The site on the archaeal large ribosomal subunit protein eL33 posed a problem of mixed chemistry. Its exposed valines lay among several arginines and a few acidic groups, so a binder had to cover nonpolar surface while accommodating charges that are costly to strip of water. All structures and binding effects described here were inferred by computation rather than observed.

Target sequence: MKGKVMNYRGGRRTQKTNQMIIAPEKSSSRDDASKLVGKKVEWTTPGGKKINGEVSRVHGGKGYIIARFEKGLPGQSLGTEVEIRD

Starting 92-residue minibinder: QLRALIIKNMFVATDIEQLIEAGMQGSPAMEALIRRLFVVLGQMLRVSPRHGRYIREMRNLLARIASGRQSRRENEDSIERIFDYIEAVRKQ

Predicted structure:
């Protein structure tokens, strides 16, 4: 399934750019989001390289998630799509 | 069931984290969420004693948050470690 990269996980003094808030397609509740925890996430760079991650937890009450990626995502990732898969 | 309790744990921990980030560590809402999470952790221990080590570590971290003696930064670190233990239980 697809998801939209909404923002870096913010509001922390030791901010890590490898944790991203994602709005998954067809996820509108905490229950929907909880089903995605543990799934693999993949962001494709403009050059075609893939950065892999995992859904680590739910975020808020409206179906958003936090994904932890193996390395930090660049700012151009904001507003782009990721692939969420088993 | 343990899976349902893991999800409840995650939801309550998420709400606690949001209040920590909002600077509301001493609020009545925080106190209520902390009490609820202690109940969930007790239920998890009864249902799955084999995860007792991880569950007790989560209780210890939550007690530190509940003490009111930690800075905002220390509370953020403690809640992050609680999420790490939730993940460890979930993956076993």
């Amino acid at each position: 399934m697809k998801g939209k990269v909404m923002n870096y996980r913010g509001g922390r003094r030791t901010q890590k750019t490898n944790q991203m808030i994602i709005a998954p397609e067809k996820s509108s509740s905490r229950d929907d989001a909880s089903k995605l925890v543990g799934k693999k996430v993949e962001w494709t760079t403009p050059g075609g390289k893939k950065i892999n991650g995992e859904v680590s937890r739910v975020h808020g009450g409206k179906g958003y998630i936090i994904a932890r990626f193996e390395k930090g995502l660049p700012g151009q990732s904001l507003g782009t799509e990721v692939e969420i898969r088993d | 069931q343990l899976r349902a309790l893991i999800i409840k744990n995650m939801f309550v921990a998420t709400d606690i984290e949001q209040l920590i980030e909002a600077g509301m560590q001493g609020s009545p809402a925080m106190e209520a969420l902390i009490r609820r999470l202690f109940v969930v952790l007790g239920q998890m221990l009864r249902v799955s004693p084999r995860h007792g080590r991880y569950i007790r570590e989560m209780r210890n971290l939550l007690a530190r948050i509940a003490s009111g003696r930690q800075s905002r930064r220390e509370n953020e670190d403690s809640i992050e470690r609680i999420f790490d233990y939730i993940e460890a239980v979930r993956k076993q």

On binder helix 1, M10 lay against target V37, R57 and V58, and F11 against target R30, S34 and V58. Binder D15 paired with target R30, and E17 with target R9 and R57. Helix 4 reached target R9, R13, V37, E54, R57 and R68.

In round 1, introducing I7V+E80K+R90N into the starting design produced a large loss in predicted binding. Binder I7 had grazed target S34, E80 had paired with target R9 and R57, and R90 had engaged target V37 and E54. The variant could not be placed reliably. Lysine beside two arginines plausibly caused repulsion, although no mutation was isolated.

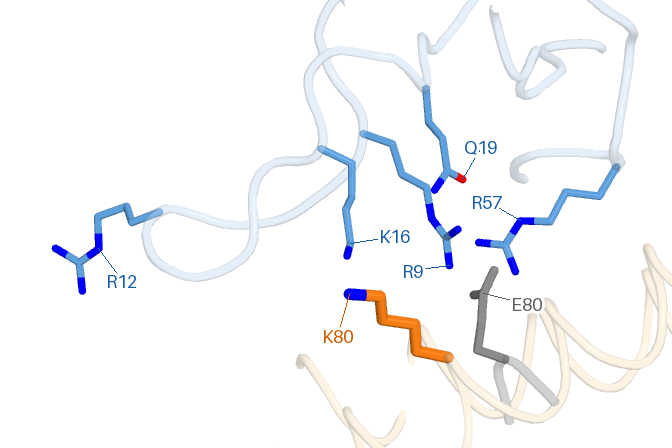
Binder E80K is shown with the old side chain in gray, the new one in orange, and target R9, R12, K16, Q19 and R57 in blue. In every panel, a dashed line is a polar contact in that particular model; the text follows the consensus of the predictions, so the two can differ.

In round 2, the predicted affinity of I7R+E17D was classed as compromised, and no dependable complex emerged. The shorter aspartate may have reached target R9 and R57 less easily, while arginine put positive charge beside target S34 on an already basic surface.

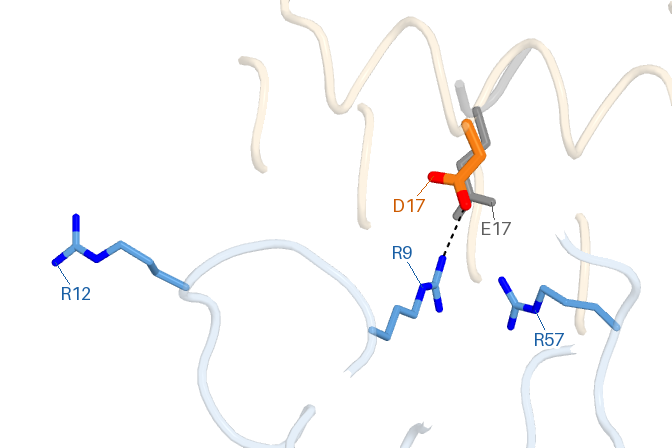
Binder E17D is shown with target R9, R12 and R57.

In round 3, R73K+F83E+R90L was expected to impair binding severely. Binder R73 had rested against the like-charged target R13, and F83 against target R57. The new geometry was uncertain, but the mutations removed both an aromatic face suited to arginine and the charge through which R90 had paired with target E54.

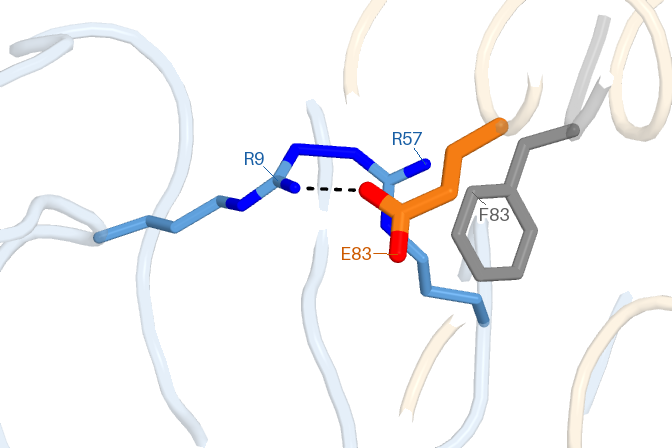
Binder F83E is shown with target R9 and R57.

In round 4, the computed affinity conferred by F11N+R90L trailed far behind that of the starting design. No credible binding mode was found. Small, polar asparagine was presumably a poor substitute for a ring covering target R30, S34 and V58, and leucine could not form a salt bridge with target E54.

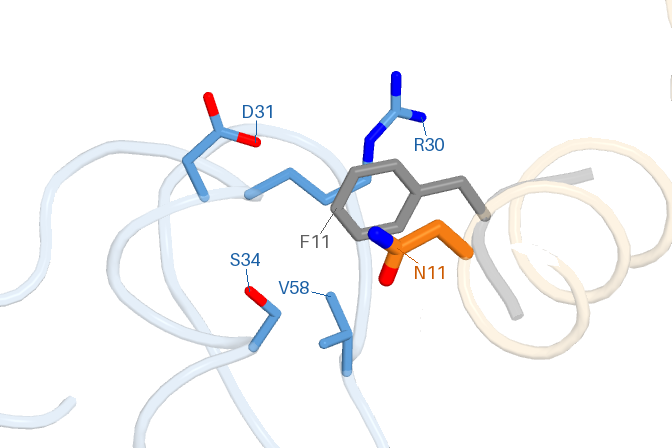
Binder F11N is shown with target R30, D31, S34 and V58.

In round 5, F11N+E17D produced a large loss in modelled binding and left the binder's placement unresolved. Both variants carrying F11N had thus fared very poorly, consistent with a need for the ring, although a second interface mutation accompanied it each time.

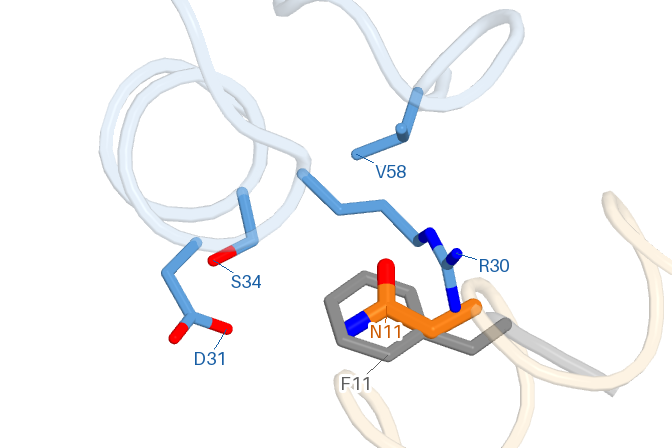
Binder F11N appears beside target R30, D31, S34 and V58.

In round 6, I7Y+E87W+K91N was classed as severely compromised in predicted affinity. It eliminated the charges that had paired binder E87 with target R68 and K91 with target E54, and added bulk near target S34. Without a trustworthy structure, lost pairing could not be distinguished from crowding.

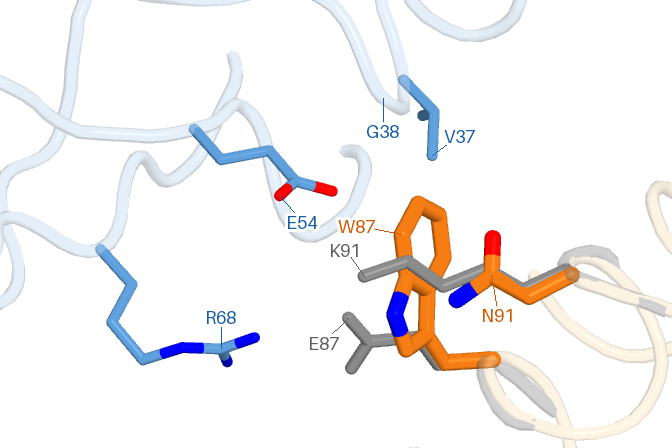
Binder E87W and K91N are overlaid on the earlier pose, with target V37, G38, E54 and R68.

In round 7, E80M probably made little difference to computed binding and was not retained. Methionine packed against target R9 in place of salt bridges to target R9 and R57. Binder E17 also lost its bridge to R9, while binder T14 gained contact with target G60. New packing may have offset the lost ion pairs.

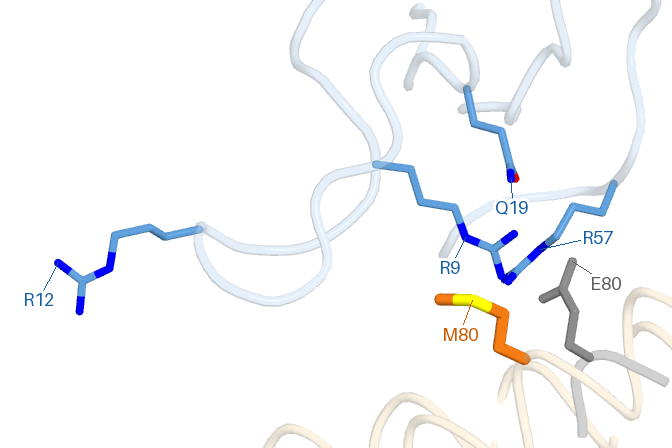
Binder E80M is shown with target R9, R12, Q19 and R57.

In round 8, the predicted affinity conferred by Q18N roughly equalled that of the starting design, which was kept. The shorter amide gave up a glancing contact with target G60, which had apparently contributed little.

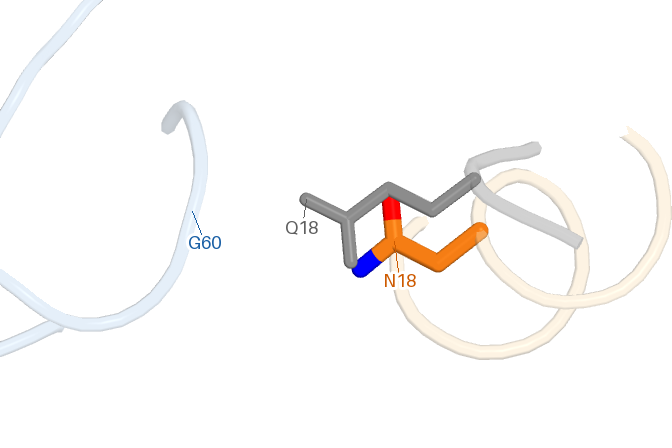
Binder Q18N is shown with target G60.

In round 9, T14D produced a gain in predicted binding. Threonine had only brushed target R30, V58 and G60. Aspartate formed a salt bridge with R30, packed against V58 and hydrogen-bonded to the G60 backbone. A short carboxylate seemed well matched to an arginine beside an accessible loop backbone, and this variant became the best design so far.

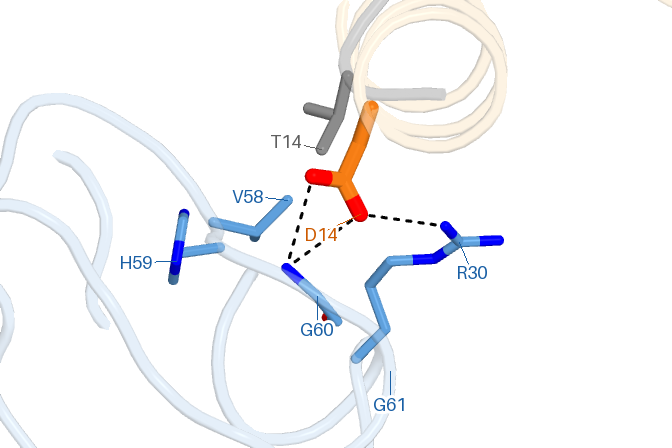
Binder T14D is shown with target R30, V58, H59, G60 and G61.

In round 10, the modelled affinity of Q18A+R72D+E87Y was classed as greatly compromised, with no reliable pose. Binder Q18 had skimmed target R30 and G60, and R72 had lain near target R12. Any relief of that repulsion was perhaps outweighed by removing the E87 carboxylate from target R68.

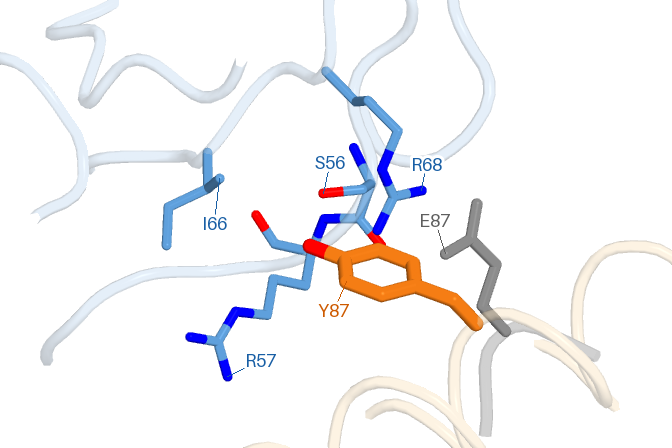
Binder E87Y is overlaid on the earlier pose, with target S56, R57, I66 and R68.

In round 11, Q43E+E80M+A88L was predicted to improve binding, and all three mutations were carried forward with T14D. Binder position 80 exchanged salt bridges to target R9, K16 and R57 for packing against R9, and binder E17 again lost R9. Positions 43 and 88 made no persistent target contact before or after. Since E80M alone had been neutral in the starting design, the contacts did not explain the gain.

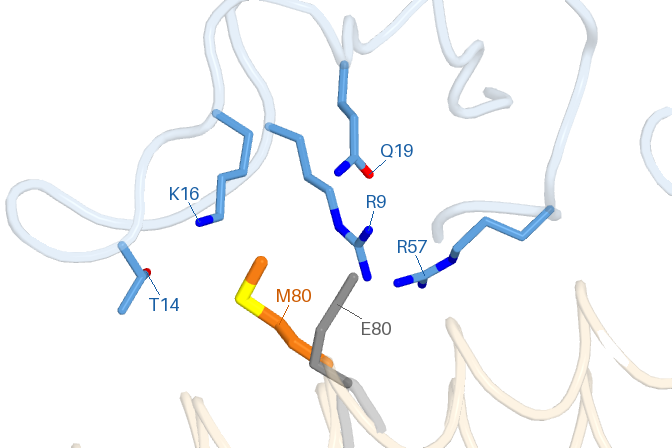
Binder E80M is shown with target R9, T14, K16, Q19 and R57.

In round 12, the computed affinity conferred by E31Q+R36K+M80Q trailed that of the best design so far. Binder positions 31 and 36 stayed off the interface. Glutamine replaced methionine's packing against target R9 with a hydrogen bond, and binder R73 no longer lay close to target R13. An exposed hydrogen bond may have been worth less than the packing, although the helix 2 mutations could also have contributed.

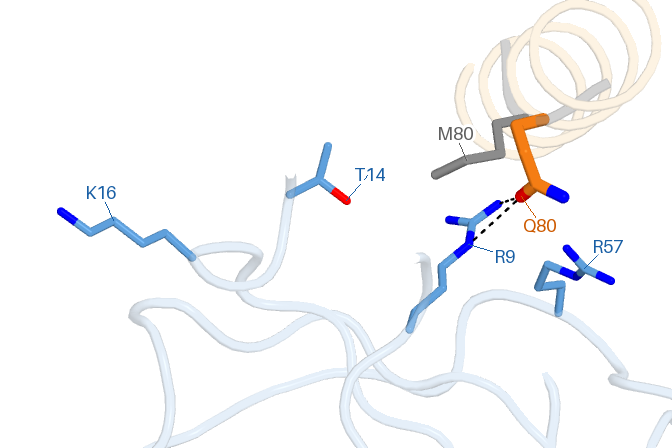
Binder M80Q is shown with target R9, T14, K16 and R57.

In round 13, introducing D14W+R90W+K91H into the best design so far produced a large loss in expected binding. Binder D14 had by then bridged both target R30 and R57, while R90 and K91 had paired with target E54. The complex was poorly defined, plausibly because rings had replaced all three charged groups.

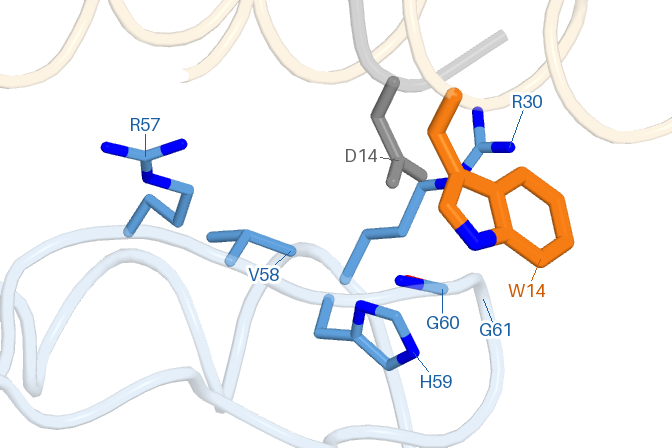
Binder D14W is shown with target R30, R57, V58 and G60.

In round 14, D15G+R90G was classed as severely compromised in predicted affinity, and its orientation remained uncertain. The mutations deleted binder side chains that had engaged target R30, V37 and E54. Glycine may also have loosened both contacting helices.

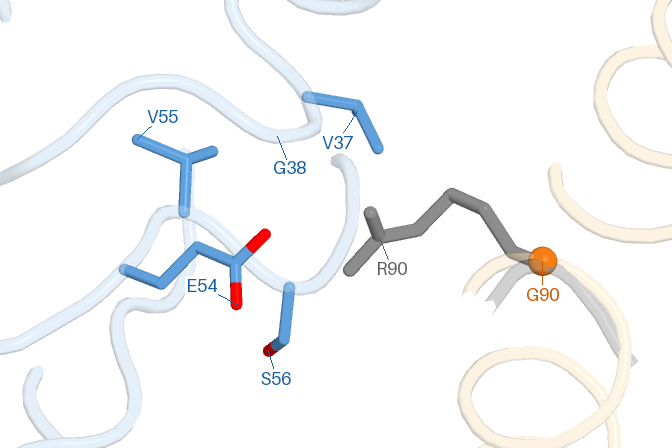
Binder R90G is overlaid on the earlier pose, with target V37, G38, E54, V55 and S56.

In round 15, binder E57R was expected to impair binding greatly. This helix 3 glutamate had made no lasting target contact, and the variant could not be positioned with confidence, so contacts offered no explanation. Reversing the charge might have disturbed the fold or reduced attraction to the basic site.

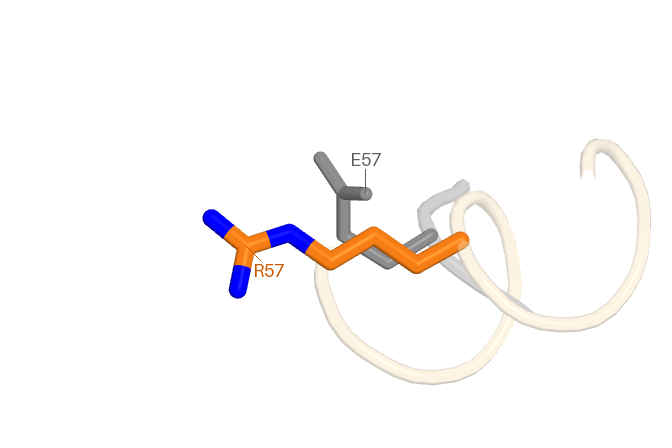
Binder E57R is overlaid on the earlier pose, with no target residue close enough to draw.

In round 16, the modelled affinity conferred by D84W fell far below that of the best design so far. Aspartate had formed a salt bridge with target R68, which tryptophan scarcely reached, and binder I7 lost its packing against target S34. This single mutation pointed to the value of an acid beside R68.

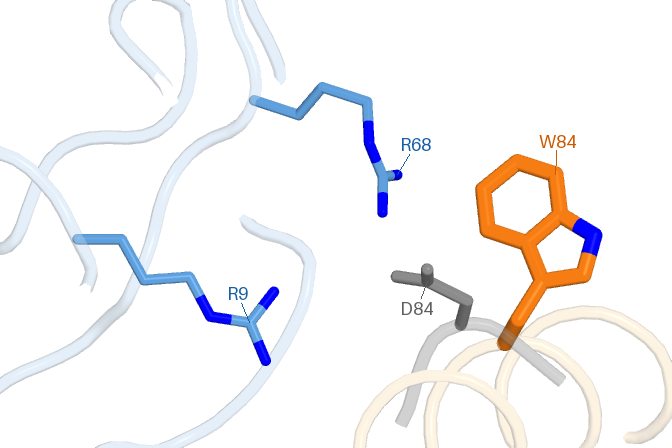
Binder D84W is shown with target R9 and R68.

In round 17, E87W produced a large loss in predicted binding. Tryptophan lay against target S56 and R68, but the salt bridge to R68 disappeared, as did the packing of binder I7 against target S34. Aromatic contact apparently could not replace charge pairing here, in keeping with rounds 6 and 10.

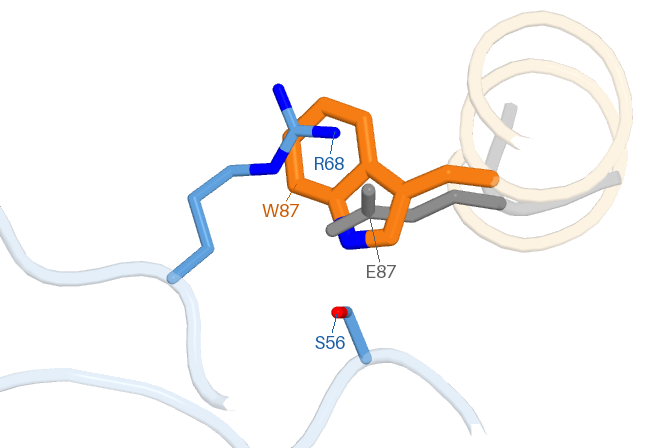
Binder E87W is shown with target S56 and R68.

In round 18, the computed affinity of M80Y+F83Q+R90L was classed as greatly compromised, and no convincing arrangement was obtained. The replaced residues had packed against target R9, R57 and V37, respectively, with R90 also pairing with target E54. Helix 4 may therefore have lost support at several points.

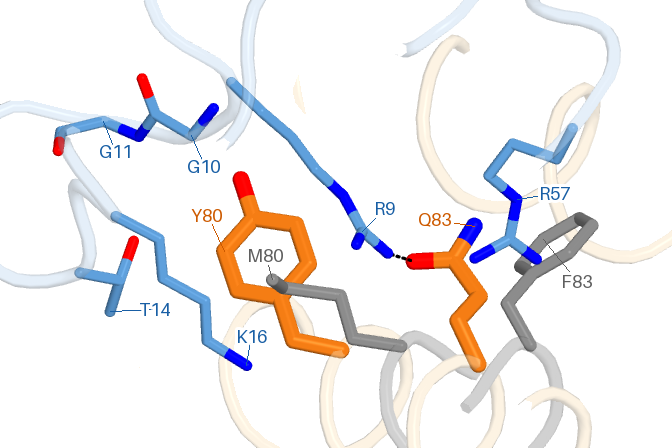
Binder M80Y and F83Q are shown with target R9, G10, G11, T14, K16 and R57.

In round 19, R36K+V47A was predicted to improve binding, and both mutations were kept. Neither helix 2 position made steady target contact before or after, but binder R3 gained a hydrogen bond to the backbone of target S34. A small adjustment of the helical bundle was one possible cause, and neither mutation could be credited alone.

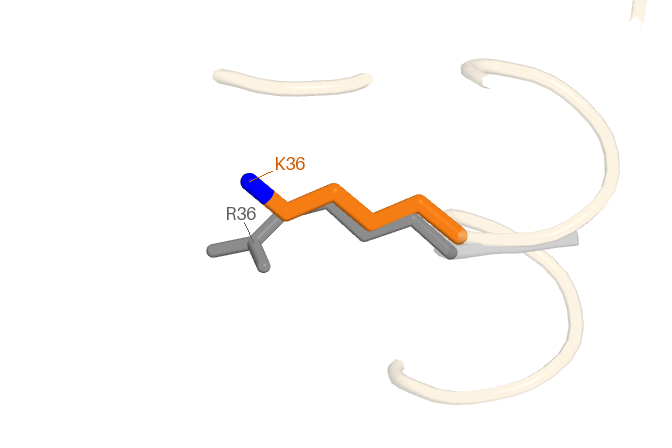
Binder R36K is shown with no target residue close enough to draw.

The best design overall carried T14D+R36K+Q43E+V47A+E80M+A88L. Its interface was modelled with confidence, and its predicted binding was far better than that of the starting design.

Final sequence: QLRALIIKNMFVADDIEQLIEAGMQGSPAMEALIRKLFVVLGEMLRASPRHGRYIREMRNLLARIASGRQSRRENEDSIMRIFDYIELVRKQ

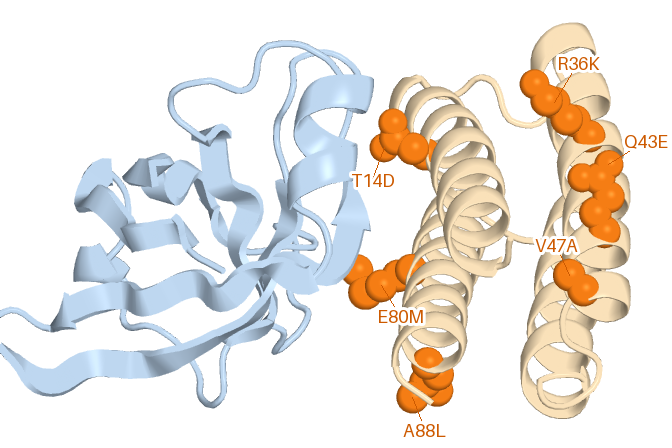
The final complex is shown with the target in pale blue, the binder in pale orange, and side chains that differ from the start as orange spheres.

Overall, the predictions favored nonpolar packing surrounded by matched charges. On binder helix 1, this meant hydrophobic M10 and F11 over the target valines, aspartate at 14 beside target R30, R57 and the G60 backbone, and acids at 15 and 17 facing the same arginines. On helix 4, it meant acids at 84 and 87 for target R68, aromatic F83 against target R57, and basic R90 and K91 for target E54. Binder position 80 accepted methionine as readily as glutamate beside target R9. The preferences at 14, 84 and 87 rested on single mutations, whereas most others came from combinations, and M10 was never varied. The predictions disfavored replacing paired charges with bulky rings, making the interface phenylalanines polar, and turning binder acids into bases, even at a position away from the interface.